Scientist: The target is an archaeal DUF5615 domain-containing protein, possibly just one domain of it: MILDIILDVNIPKKVKKMNNGTRVLHIGDVDTTMSDDDILHITSKFNSLIVTHDRKLALRASKKYRALYLKRNLSAQQIATCLDRNKKILKHASLFCSAEDCSNCS

The starting binder is a nanobody: EVQLVESGGGLVQAGGSLGLSCSASGLDFDINIMGWYRQAPGKQREFVARIFGDSVTKYADTVKGRFTISRDNAKNTVYLQMNSLKPEDTAVYYCSSFDVFDNQYWGQGTLVTVSS

This is the structural model for those sequences.
Amino acid sequence: MILDIILDVNIPKKVKKMNNGTRVLHIGDVDTTMSDDDILHITSKFNSLIVTHDRKLALRASKKYRALYLKRNLSAQQIATCLDRNKKILKHASLFCSAEDCSNCS
Amino acid sequence: EVQLVESGGGLVQAGGSLGLSCSASGLDFDINIMGWYRQAPGKQREFVARIFGDSVTKYADTVKGRFTISRDNAKNTVYLQMNSLKPEDTAVYYCSSFDVFDNQYWGQGTLVTVSS
């Protein structure tokens, strides 16, 4: 079973609903106080992309898993656009990406 | 078709223990959030516990330390072990599943009665 994206609690739930067939978990649907260790465990189990406003979590995740760091100044629509624009790159590599600079993820 | 079937309910003395099971079919069990809710007579249904993946759990404050949720993916089954039961735990217990498309599914419930 495939889970494509995990949205950290601090990402608006609306982003989940802007999904065209992508399987997305929002951490807030499980536990709004989930530890970073549990988030990374879920990310590893399902080989998912973790999307977060927490730079430290994203850096930890990017050492072994796929991570997208987003600055807090983005709307849900901007986040969804960034995910869609970069979906191919975000599928294939451990990476750290800033949303203002999603095109520079490599 | 999604089906959730609870079992294990019954009468138990205060201070006792009871284990509930929920068998799931027709859904992506591994990636769904599985959970337990309960409804006492005249009250609204309330959250008890949920589990995602193999071990990531959340509990209502009123049951924390006394109840344990677990799952067996090979059997598509979620469990609720209830220890140190109190009369206020008396309720119909419902299994729930929440999928990646925000659909929530419910079982028919199993009655737990805790006698004083």
């Amino acid at each position: 079973m495939i889970l494509d994206i995990i949205l950290d609690v601090n990402i608006p739930k609306k982003v989940k609903k802007m999904n065209n067939g992508t399987r997305v978990l929002h951490i807030g649907d499980v536990d709004t106080t989930m530890s970073d260790d549990d988030i990374l465990h879920i990310t590893s189990k399902f080989n998912s992309l973790i999307v977060t406003h927490d730079r430290k979590l994203a850096l930890r995740a990017s050492k072994k898993y796929r991570a997208l760091y987003l600055k807090r100044n983005l709307s849900a629509q901007q986040i969804a656009t960034c995910l869609d624009r970069n979906k191919k790159i975000l599928k294939h590599a451990s990476l750290f990406c800033s949303a203002e600079d999603c095109s520079n993820c490599s | 078709e999604v089906q959730l079937v609870e079992s294990g309910g019954g009468l138990v003395q205060a201070g006792g223990s009871l284990g509930l099971s929920c068998s799931a079919s027709g859904l992506d069990f591994d990636i769904n959030i599985m959970g337990w809710y309960r409804q006492a007579p005249g009250k609204q249904r309330e959250f008890v516990a949920r589990i995602f993946g193999d071990s990531v759990t959340k509990y209502a404050d009123t049951v924390k330390g006394r109840f344990t949720i677990s799952r067996d993916n090979a059997k598509n089954t979620v469990y609720l072990q209830m220890n140190s039961l109190k009369p206020e735990d008396t309720a119909v217990y419902y299994c729930s599943s929440f999928d990646v498309f925000d659909n929530q599914y419910w079982g028919q419930g199993t009655l737990v009665t805790v006698s004083s």

Where does it sit, numbering sequentially along each chain?

Colleague: Its CDR1 and CDR2 loops cover a hydrophobic patch including target Leu25, Val30, Ile42 and Phe46, while CDR3 reaches target Lys16, Arg23 and Asp29. All structures and binding outcomes here are computed predictions, not measurements.

Scientist: With that as the working design, what about replacing aspartate 99 with glutamate in CDR3?

Colleague: It is predicted to bind far worse. Binder Asp99 only grazes target Lys16, yet lengthening it leaves no reliable pose. The contacts don't explain why.

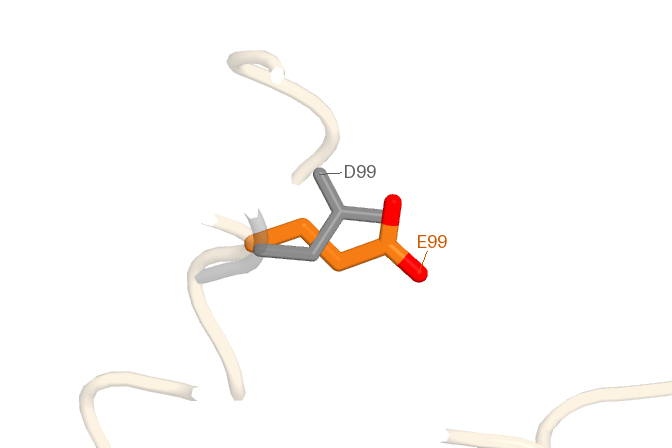
Aspartate 99 to glutamate, with the old side chain gray, the new one orange, and no target residue (blue in these close-ups) near enough to draw. Only one of the repeated predictions is pictured each time, with dashes for its possible hydrogen bonds; the description keeps to bonds found in a majority of the models.

Scientist: And isoleucine 31 to glutamate in CDR1, phenylalanine 52 to leucine in CDR2 and phenylalanine 98 to leucine?

Colleague: Predicted binding is worse. Binder position 31 loses target Phe46, position 52 loses target Leu3, and position 98 still touches target Asp29. Thinner hydrophobic packing may outweigh the hydrogen bonds gained elsewhere.

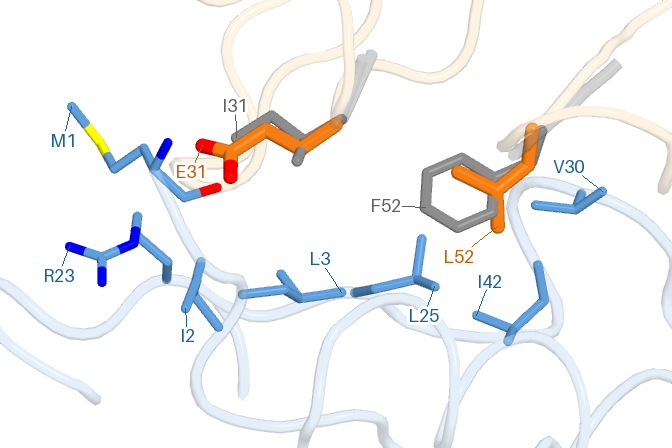
Phenylalanine 52 to leucine and isoleucine 31 to glutamate, with target Met1, Leu3, Leu25, Val30 and Ile42.

Scientist: What about phenylalanine 98 to leucine alone?

Colleague: It is predicted to bind about the same, so the working design stays. Either side chain rests against target Asp29. Hydrogen bonds to the target backbone appear elsewhere, while binder Asp54 loses one to target His41. The previous setback therefore probably involves position 31 or 52.

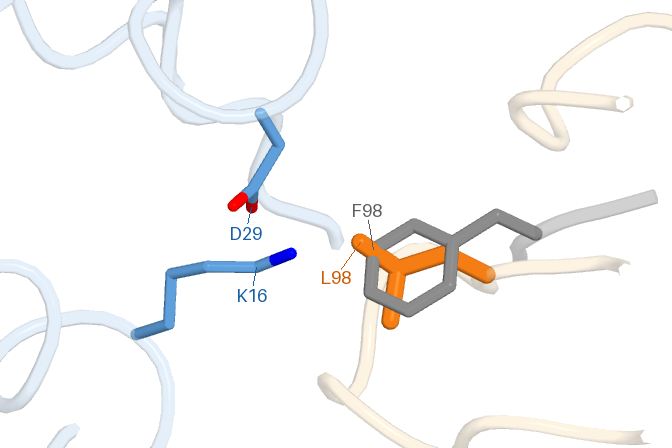
Phenylalanine 98 to leucine, with target Lys16 and Asp29.

Scientist: Valine 100 to tryptophan, in CDR3?

Colleague: That variant is predicted to bind worse. Valine touches target Arg23, whereas tryptophan also reaches target Asp4, Ile6, Val24, Leu25 and Phe46. Binder Ile31 loses target Met1. The ring may fit awkwardly despite its wider reach.

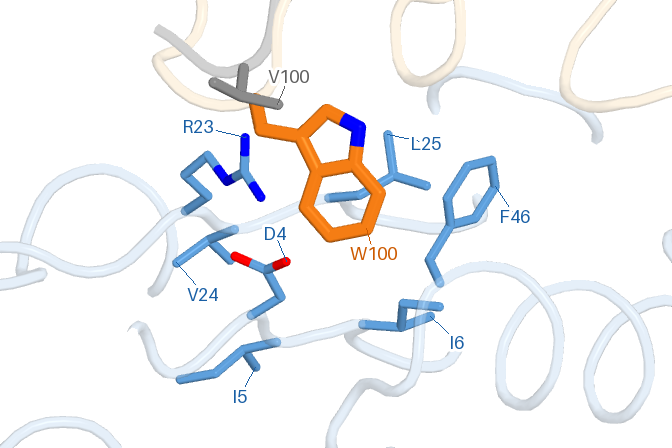
Valine 100 to tryptophan, with target Asp4, Ile6, Arg23, Val24, Leu25 and Phe46.

Scientist: Serine 55 to aspartate and threonine 57 to proline in CDR2, plus aspartate 99 to glutamate?

Colleague: The prediction is far worse binding, with no dependable pose. The original serine and threonine only brush target His41 and Asp31, respectively. Since the replacement at 99 does similar damage alone, the others can't be judged.

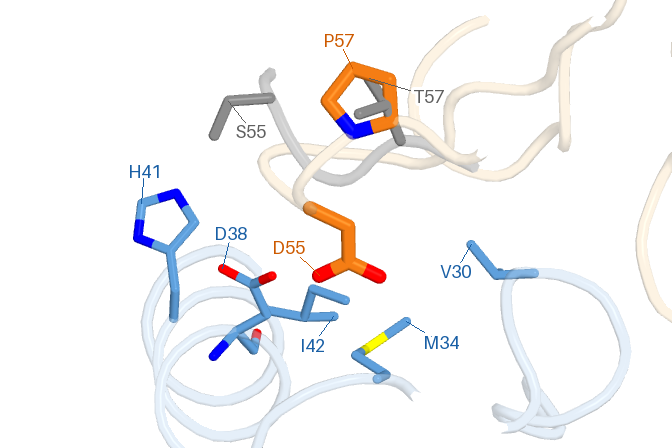
Serine 55 to aspartate and threonine 57 to proline, laid onto the earlier pose, with target Met34, Asp38, His41 and Ile42.

Scientist: How does arginine 50 to phenylalanine fare, in CDR2?

Colleague: Far worse, by prediction. The arginine lies against target Val30 and hydrogen-bonds to its backbone. Phenylalanine's ring cannot donate that bond, which may be why no convincing pose emerges.

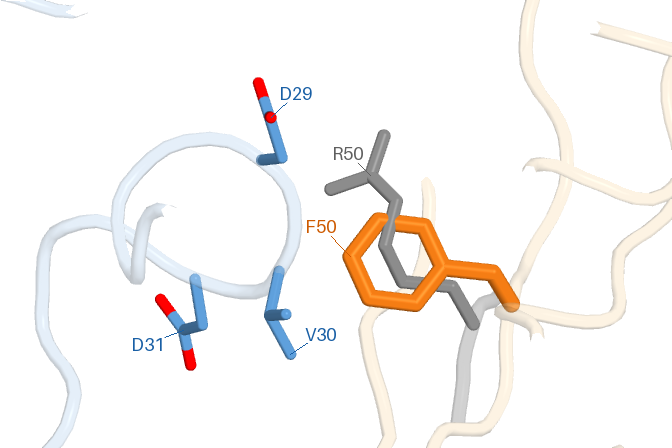
Arginine 50 to phenylalanine, with target Asp29, Val30 and Asp31.

Scientist: Aspartate 30 to glutamate in CDR1, with glycine 53 to aspartate and valine 56 to isoleucine in CDR2?

Colleague: This is predicted to bind better and becomes the working design. Binder Glu30 now packs against target Phe46, and binder Asp53 forms a salt bridge with target Lys45. Binder Ile56 keeps target Met34 and Ile42 but leaves target Asp38.

Elsewhere, binder Arg50, Asp99 and Val100 gain hydrogen bonds with target Asp29, Lys16 and Val24, respectively. Binder Asp54 loses its bond to target His41, and binder Asp102 its salt bridge to target Lys16. No single replacement can take the credit.

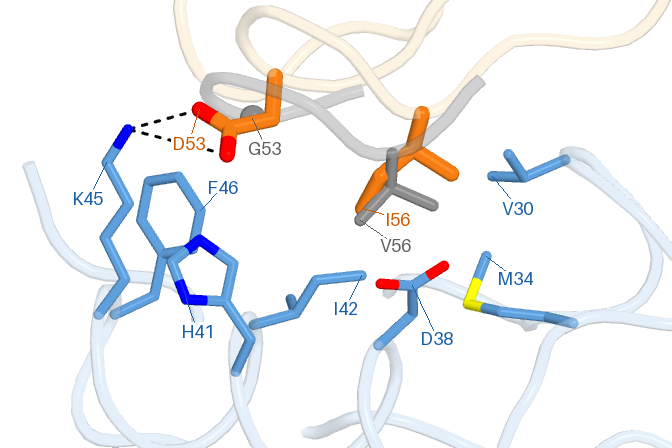
Valine 56 to isoleucine and glycine 53 to aspartate, with target Met34, Ile42, Lys45 and Phe46.

Scientist: From there, isoleucine 33 to leucine in CDR1, aspartate 53 to phenylalanine and isoleucine 56 to threonine?

Colleague: Predicted binding is far worse, and the pose becomes uncertain. Binder Ile33 ordinarily fits against target Leu25, Asp29 and Val30. Reshaping it, adding a ring beside target Lys45, or making position 56 polar could each contribute.

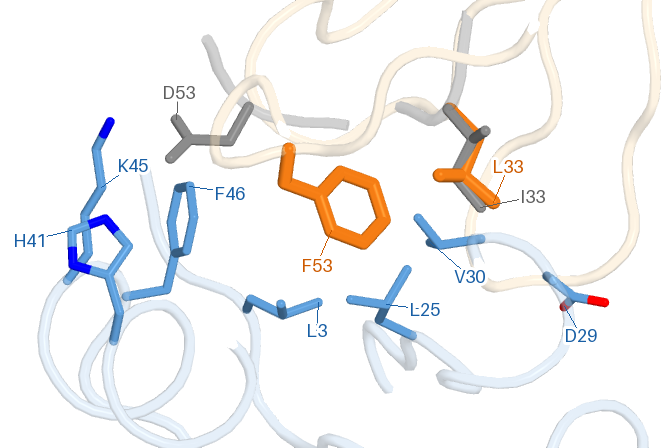
Aspartate 53 to phenylalanine and isoleucine 33 to leucine, laid onto the earlier pose, with target Leu25, Val30, Lys45 and Phe46.

Scientist: Arginine 50 to leucine, isoleucine 56 to tryptophan and, in CDR3, aspartate 102 to asparagine?

Colleague: Together they are predicted to bind worse. The pose shifts. Binder Leu50 lacks arginine's hydrogen bonds, and binder Trp56 trades target Met34 for His41. Binder Asn102 bonds to the backbone of target Lys16, Thr22 and Val24, but that apparently doesn't compensate as binder Ile31 and Ile33 lose packing.

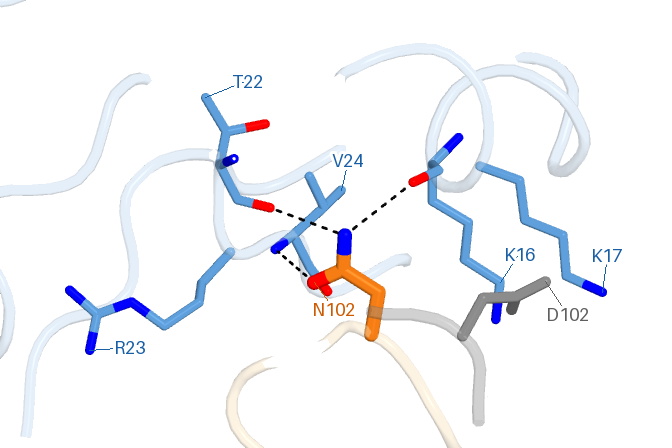
Aspartate 102 to asparagine, with target Lys16, Lys17, Thr22, Arg23 and Val24.

Scientist: Within CDR1, aspartate 28 to glutamate, isoleucine 31 to leucine and isoleucine 33 to proline?

Colleague: The variant is predicted to bind far worse, with no trustworthy pose. Binder Asp28 has no stable contact to lose here, but the isoleucines cover target Phe46, Leu25 and Val30. Altering that fit, or constraining the backbone with proline, may be responsible.

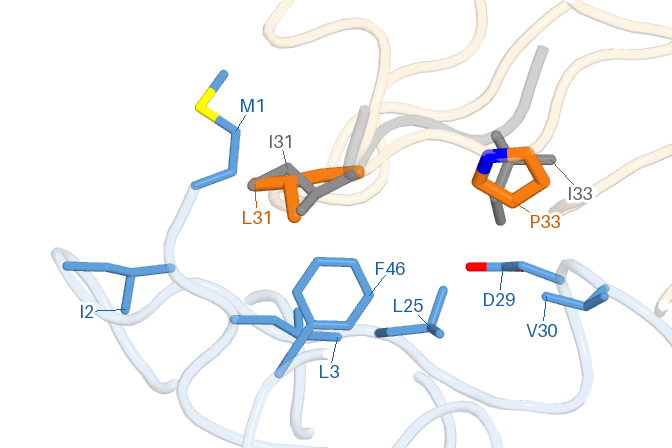
Isoleucine 31 to leucine and isoleucine 33 to proline, with target Leu25, Asp29, Val30 and Phe46.

Scientist: Arginine 50 to valine, phenylalanine 98 to tryptophan and valine 100 to aspartate?

Colleague: Far worse binding is predicted. In a shifted pose, binder Val50 lacks arginine's hydrogen bonds, binder Trp98 moves from target Asp29 to Val30, and binder Asp100 loses the backbone pairing with target Val24. Losing both sets of bonds plausibly unsettles the interface.

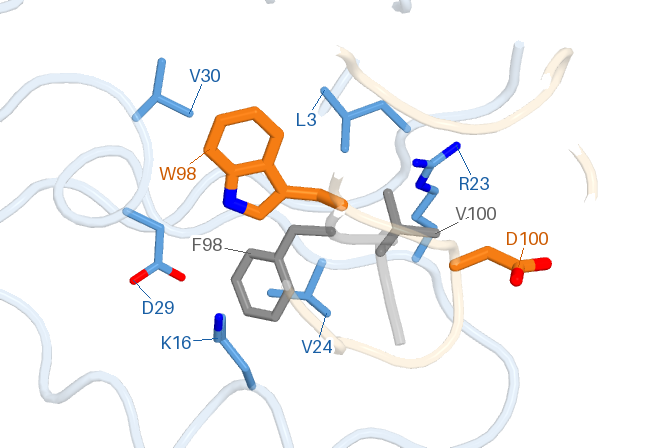
Valine 100 to aspartate and phenylalanine 98 to tryptophan, with target Arg23, Val24, Asp29 and Val30.

Scientist: Just aspartate 102 to glutamate?

Colleague: It is predicted to bind worse. The longer side chain makes salt bridges with target Lys16 and Lys17, but remains near the like-charged target Asp29. Binder Asp99 and Val100 lose their hydrogen bonds, and binder Phe101 leaves target Gly21. Reaching the lysines may pull CDR3 out of place.

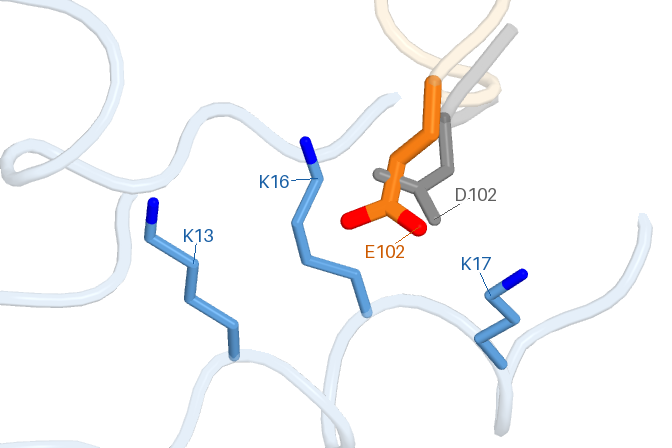
Aspartate 102 to glutamate, with target Lys13, Lys16 and Lys17.

Scientist: In CDR3, phenylalanine 98 to glutamine, phenylalanine 101 to methionine and aspartate 102 to phenylalanine?

Colleague: Predicted binding falls a long way, and no reliable pose remains. The variant removes the ring lying along target Gly21, Thr22 and Arg23, the acid beside the target lysines, and a nonpolar side chain at 98. Their effects can't be separated.

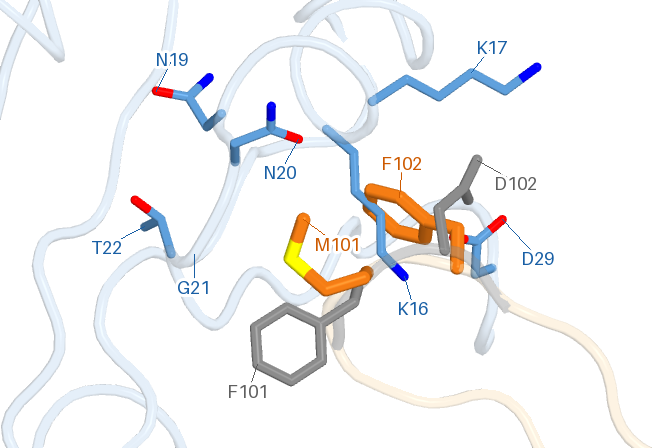
Aspartate 102 to phenylalanine and phenylalanine 101 to methionine, laid onto the earlier pose, with target Lys16, Lys17, Gly21 and Thr22.

Scientist: Isoleucine 56 to proline?

Colleague: That is predicted to bind far worse. Proline keeps target Met34 but loses Ile42, and the hydrogen bonds from binder Asp99 and Val100 disappear, though binder Asp102 regains its salt bridge. Proline probably covers the patch poorly and may distort CDR2.

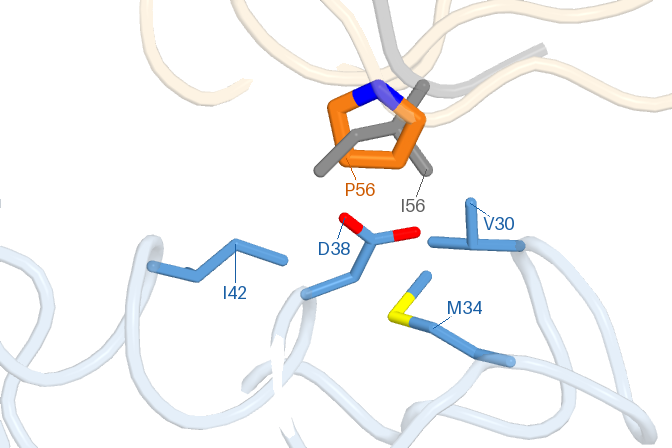
Isoleucine 56 to proline, with target Val30, Met34, Asp38 and Ile42.

Scientist: Phenylalanine 52 to tryptophan, lysine 58 to histidine in CDR2 and phenylalanine 101 to isoleucine?

Colleague: The prediction is far worse binding, without a credible pose. Binder Phe52 sits among target Leu25, Val30, Ile42 and Phe46, where tryptophan may be too bulky. Losing binder Lys58's salt bridge to target Asp31, or the ring at 101, could also matter.

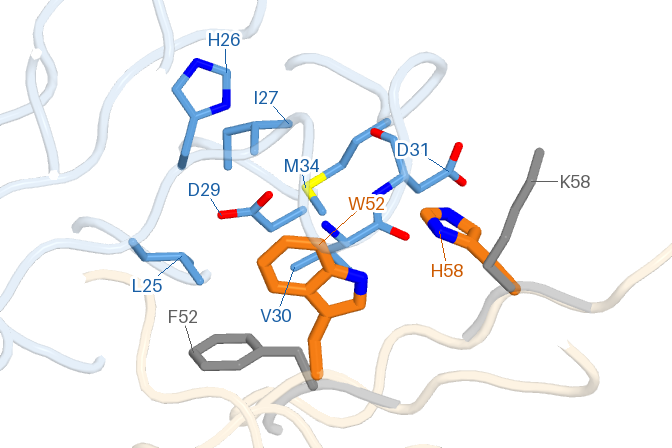
Phenylalanine 52 to tryptophan and lysine 58 to histidine, laid onto the earlier pose, with target Leu25, Val30, Asp31 and Met34.

Scientist: What does phenylalanine 98 to leucine do in the current working design?

Colleague: Here it is predicted to bind better, and it is carried forward. Leucine still touches target Asp29, while binder Asp102 regains its salt bridge with target Lys16. The smaller side chain may let CDR3 settle. It made no real difference earlier, so the benefit seems to depend on context.

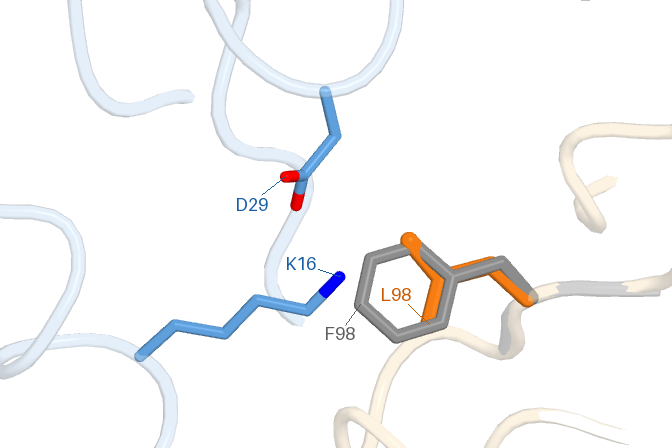
Phenylalanine 98 to leucine, with target Lys16 and Asp29.

Scientist: Aspartate 28 to glutamate, aspartate 54 to glutamate in CDR2 and valine 100 to alanine?

Colleague: They are predicted to bind better, giving a new working design. Binder Glu28 forms a salt bridge with target Arg23, which binder Ile31 now also touches. Position 54 still has no lasting contact. Binder Ala100 keeps the backbone bond to target Val24, although binder Asp102 loses its salt bridge. A better fit around target Arg23 may explain the gain, but no replacement is isolated.

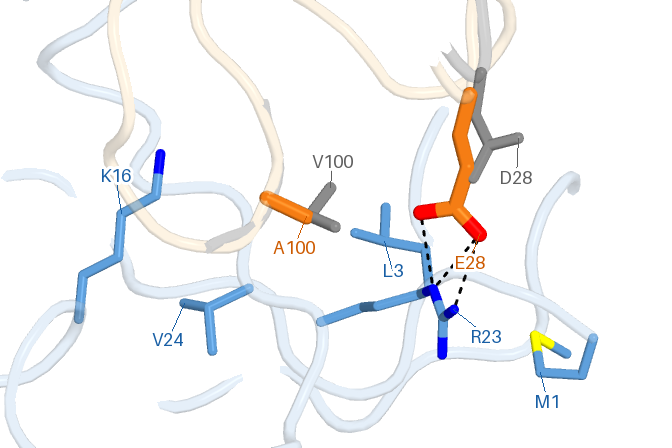
Valine 100 to alanine and aspartate 28 to glutamate, with target Lys16, Arg23 and Val24.

Scientist: Aspartate 53 to valine?

Colleague: Predicted binding is essentially unchanged, so aspartate stays. Valine gives up the salt bridge to target Lys45 and a hydrogen bond to target His41, but packs against target Lys45 and Phe46. Nonpolar contact apparently substitutes for charge here.

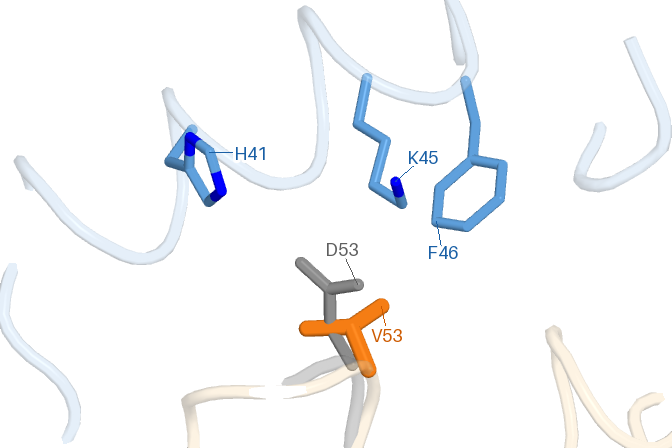
Aspartate 53 to valine, with target His41, Lys45 and Phe46.

Scientist: Glutamate 28 to alanine, leucine 98 to glutamine and alanine 100 to glutamate?

Colleague: This is predicted to bind far worse, with no dependable pose. It removes binder Glu28's salt bridge to target Arg23, makes position 98 polar, and puts a long acid where the backbone pairs with target Val24. Any of these could contribute.

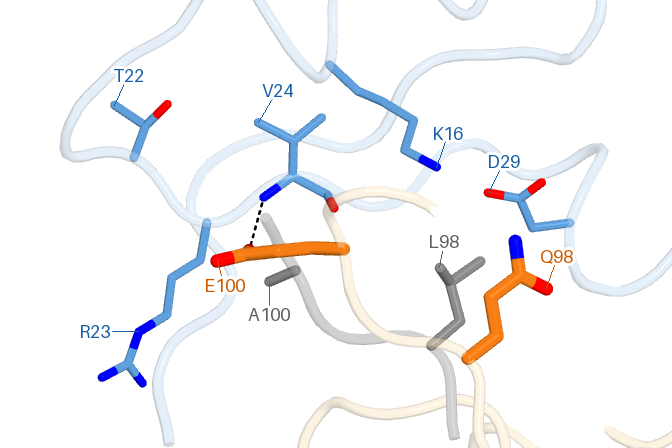
Alanine 100 to glutamate and leucine 98 to glutamine, with target Lys16, Arg23, Val24 and Asp29.

Scientist: Which design comes out best overall?

Colleague: The one carrying Glu28, Glu30, Asp53, Glu54, Ile56, Leu98 and Ala100. It is predicted to bind far better than the start, with a confidently modelled interface.

Its sequence is: EVQLVESGGGLVQAGGSLGLSCSASGLEFEINIMGWYRQAPGKQREFVARIFDESITKYADTVKGRFTISRDNAKNTVYLQMNSLKPEDTAVYYCSSLDAFDNQYWGQGTLVTVSS

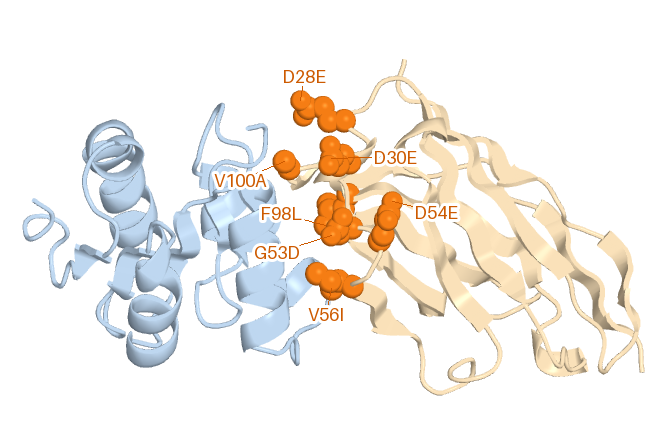
The final complex, with the target pale blue, the binder pale orange and the side chains that differ from the start as orange spheres.

Scientist: What does this target want from a binder?

Colleague: The predictions favor hydrophobic side chains of fitting size, binder Ile31, Ile33, Phe52 and Ile56, over target Leu25, Val30, Met34, Ile42 and Phe46. They favor arginine at 50 to bond with the backbone of target Asp29 and Val30. In CDR3, they favor leucine at 98, short aspartates at 99 and 102, and a small residue at 100 pairing with the backbone of target Val24.

Binder Glu28 and Lys58 complement target Arg23 and Asp31, and binder Phe101 covers target Gly21 to Arg23, though none is tested alone. Position 53 accepts aspartate or valine.

The predictions argue against hydrophobic replacements at 50, proline at 56, tryptophan at 100 and longer acids at 99 or 102. Extra contacts or salt bridges are no guarantee of better predicted binding, especially when they cost backbone hydrogen bonds.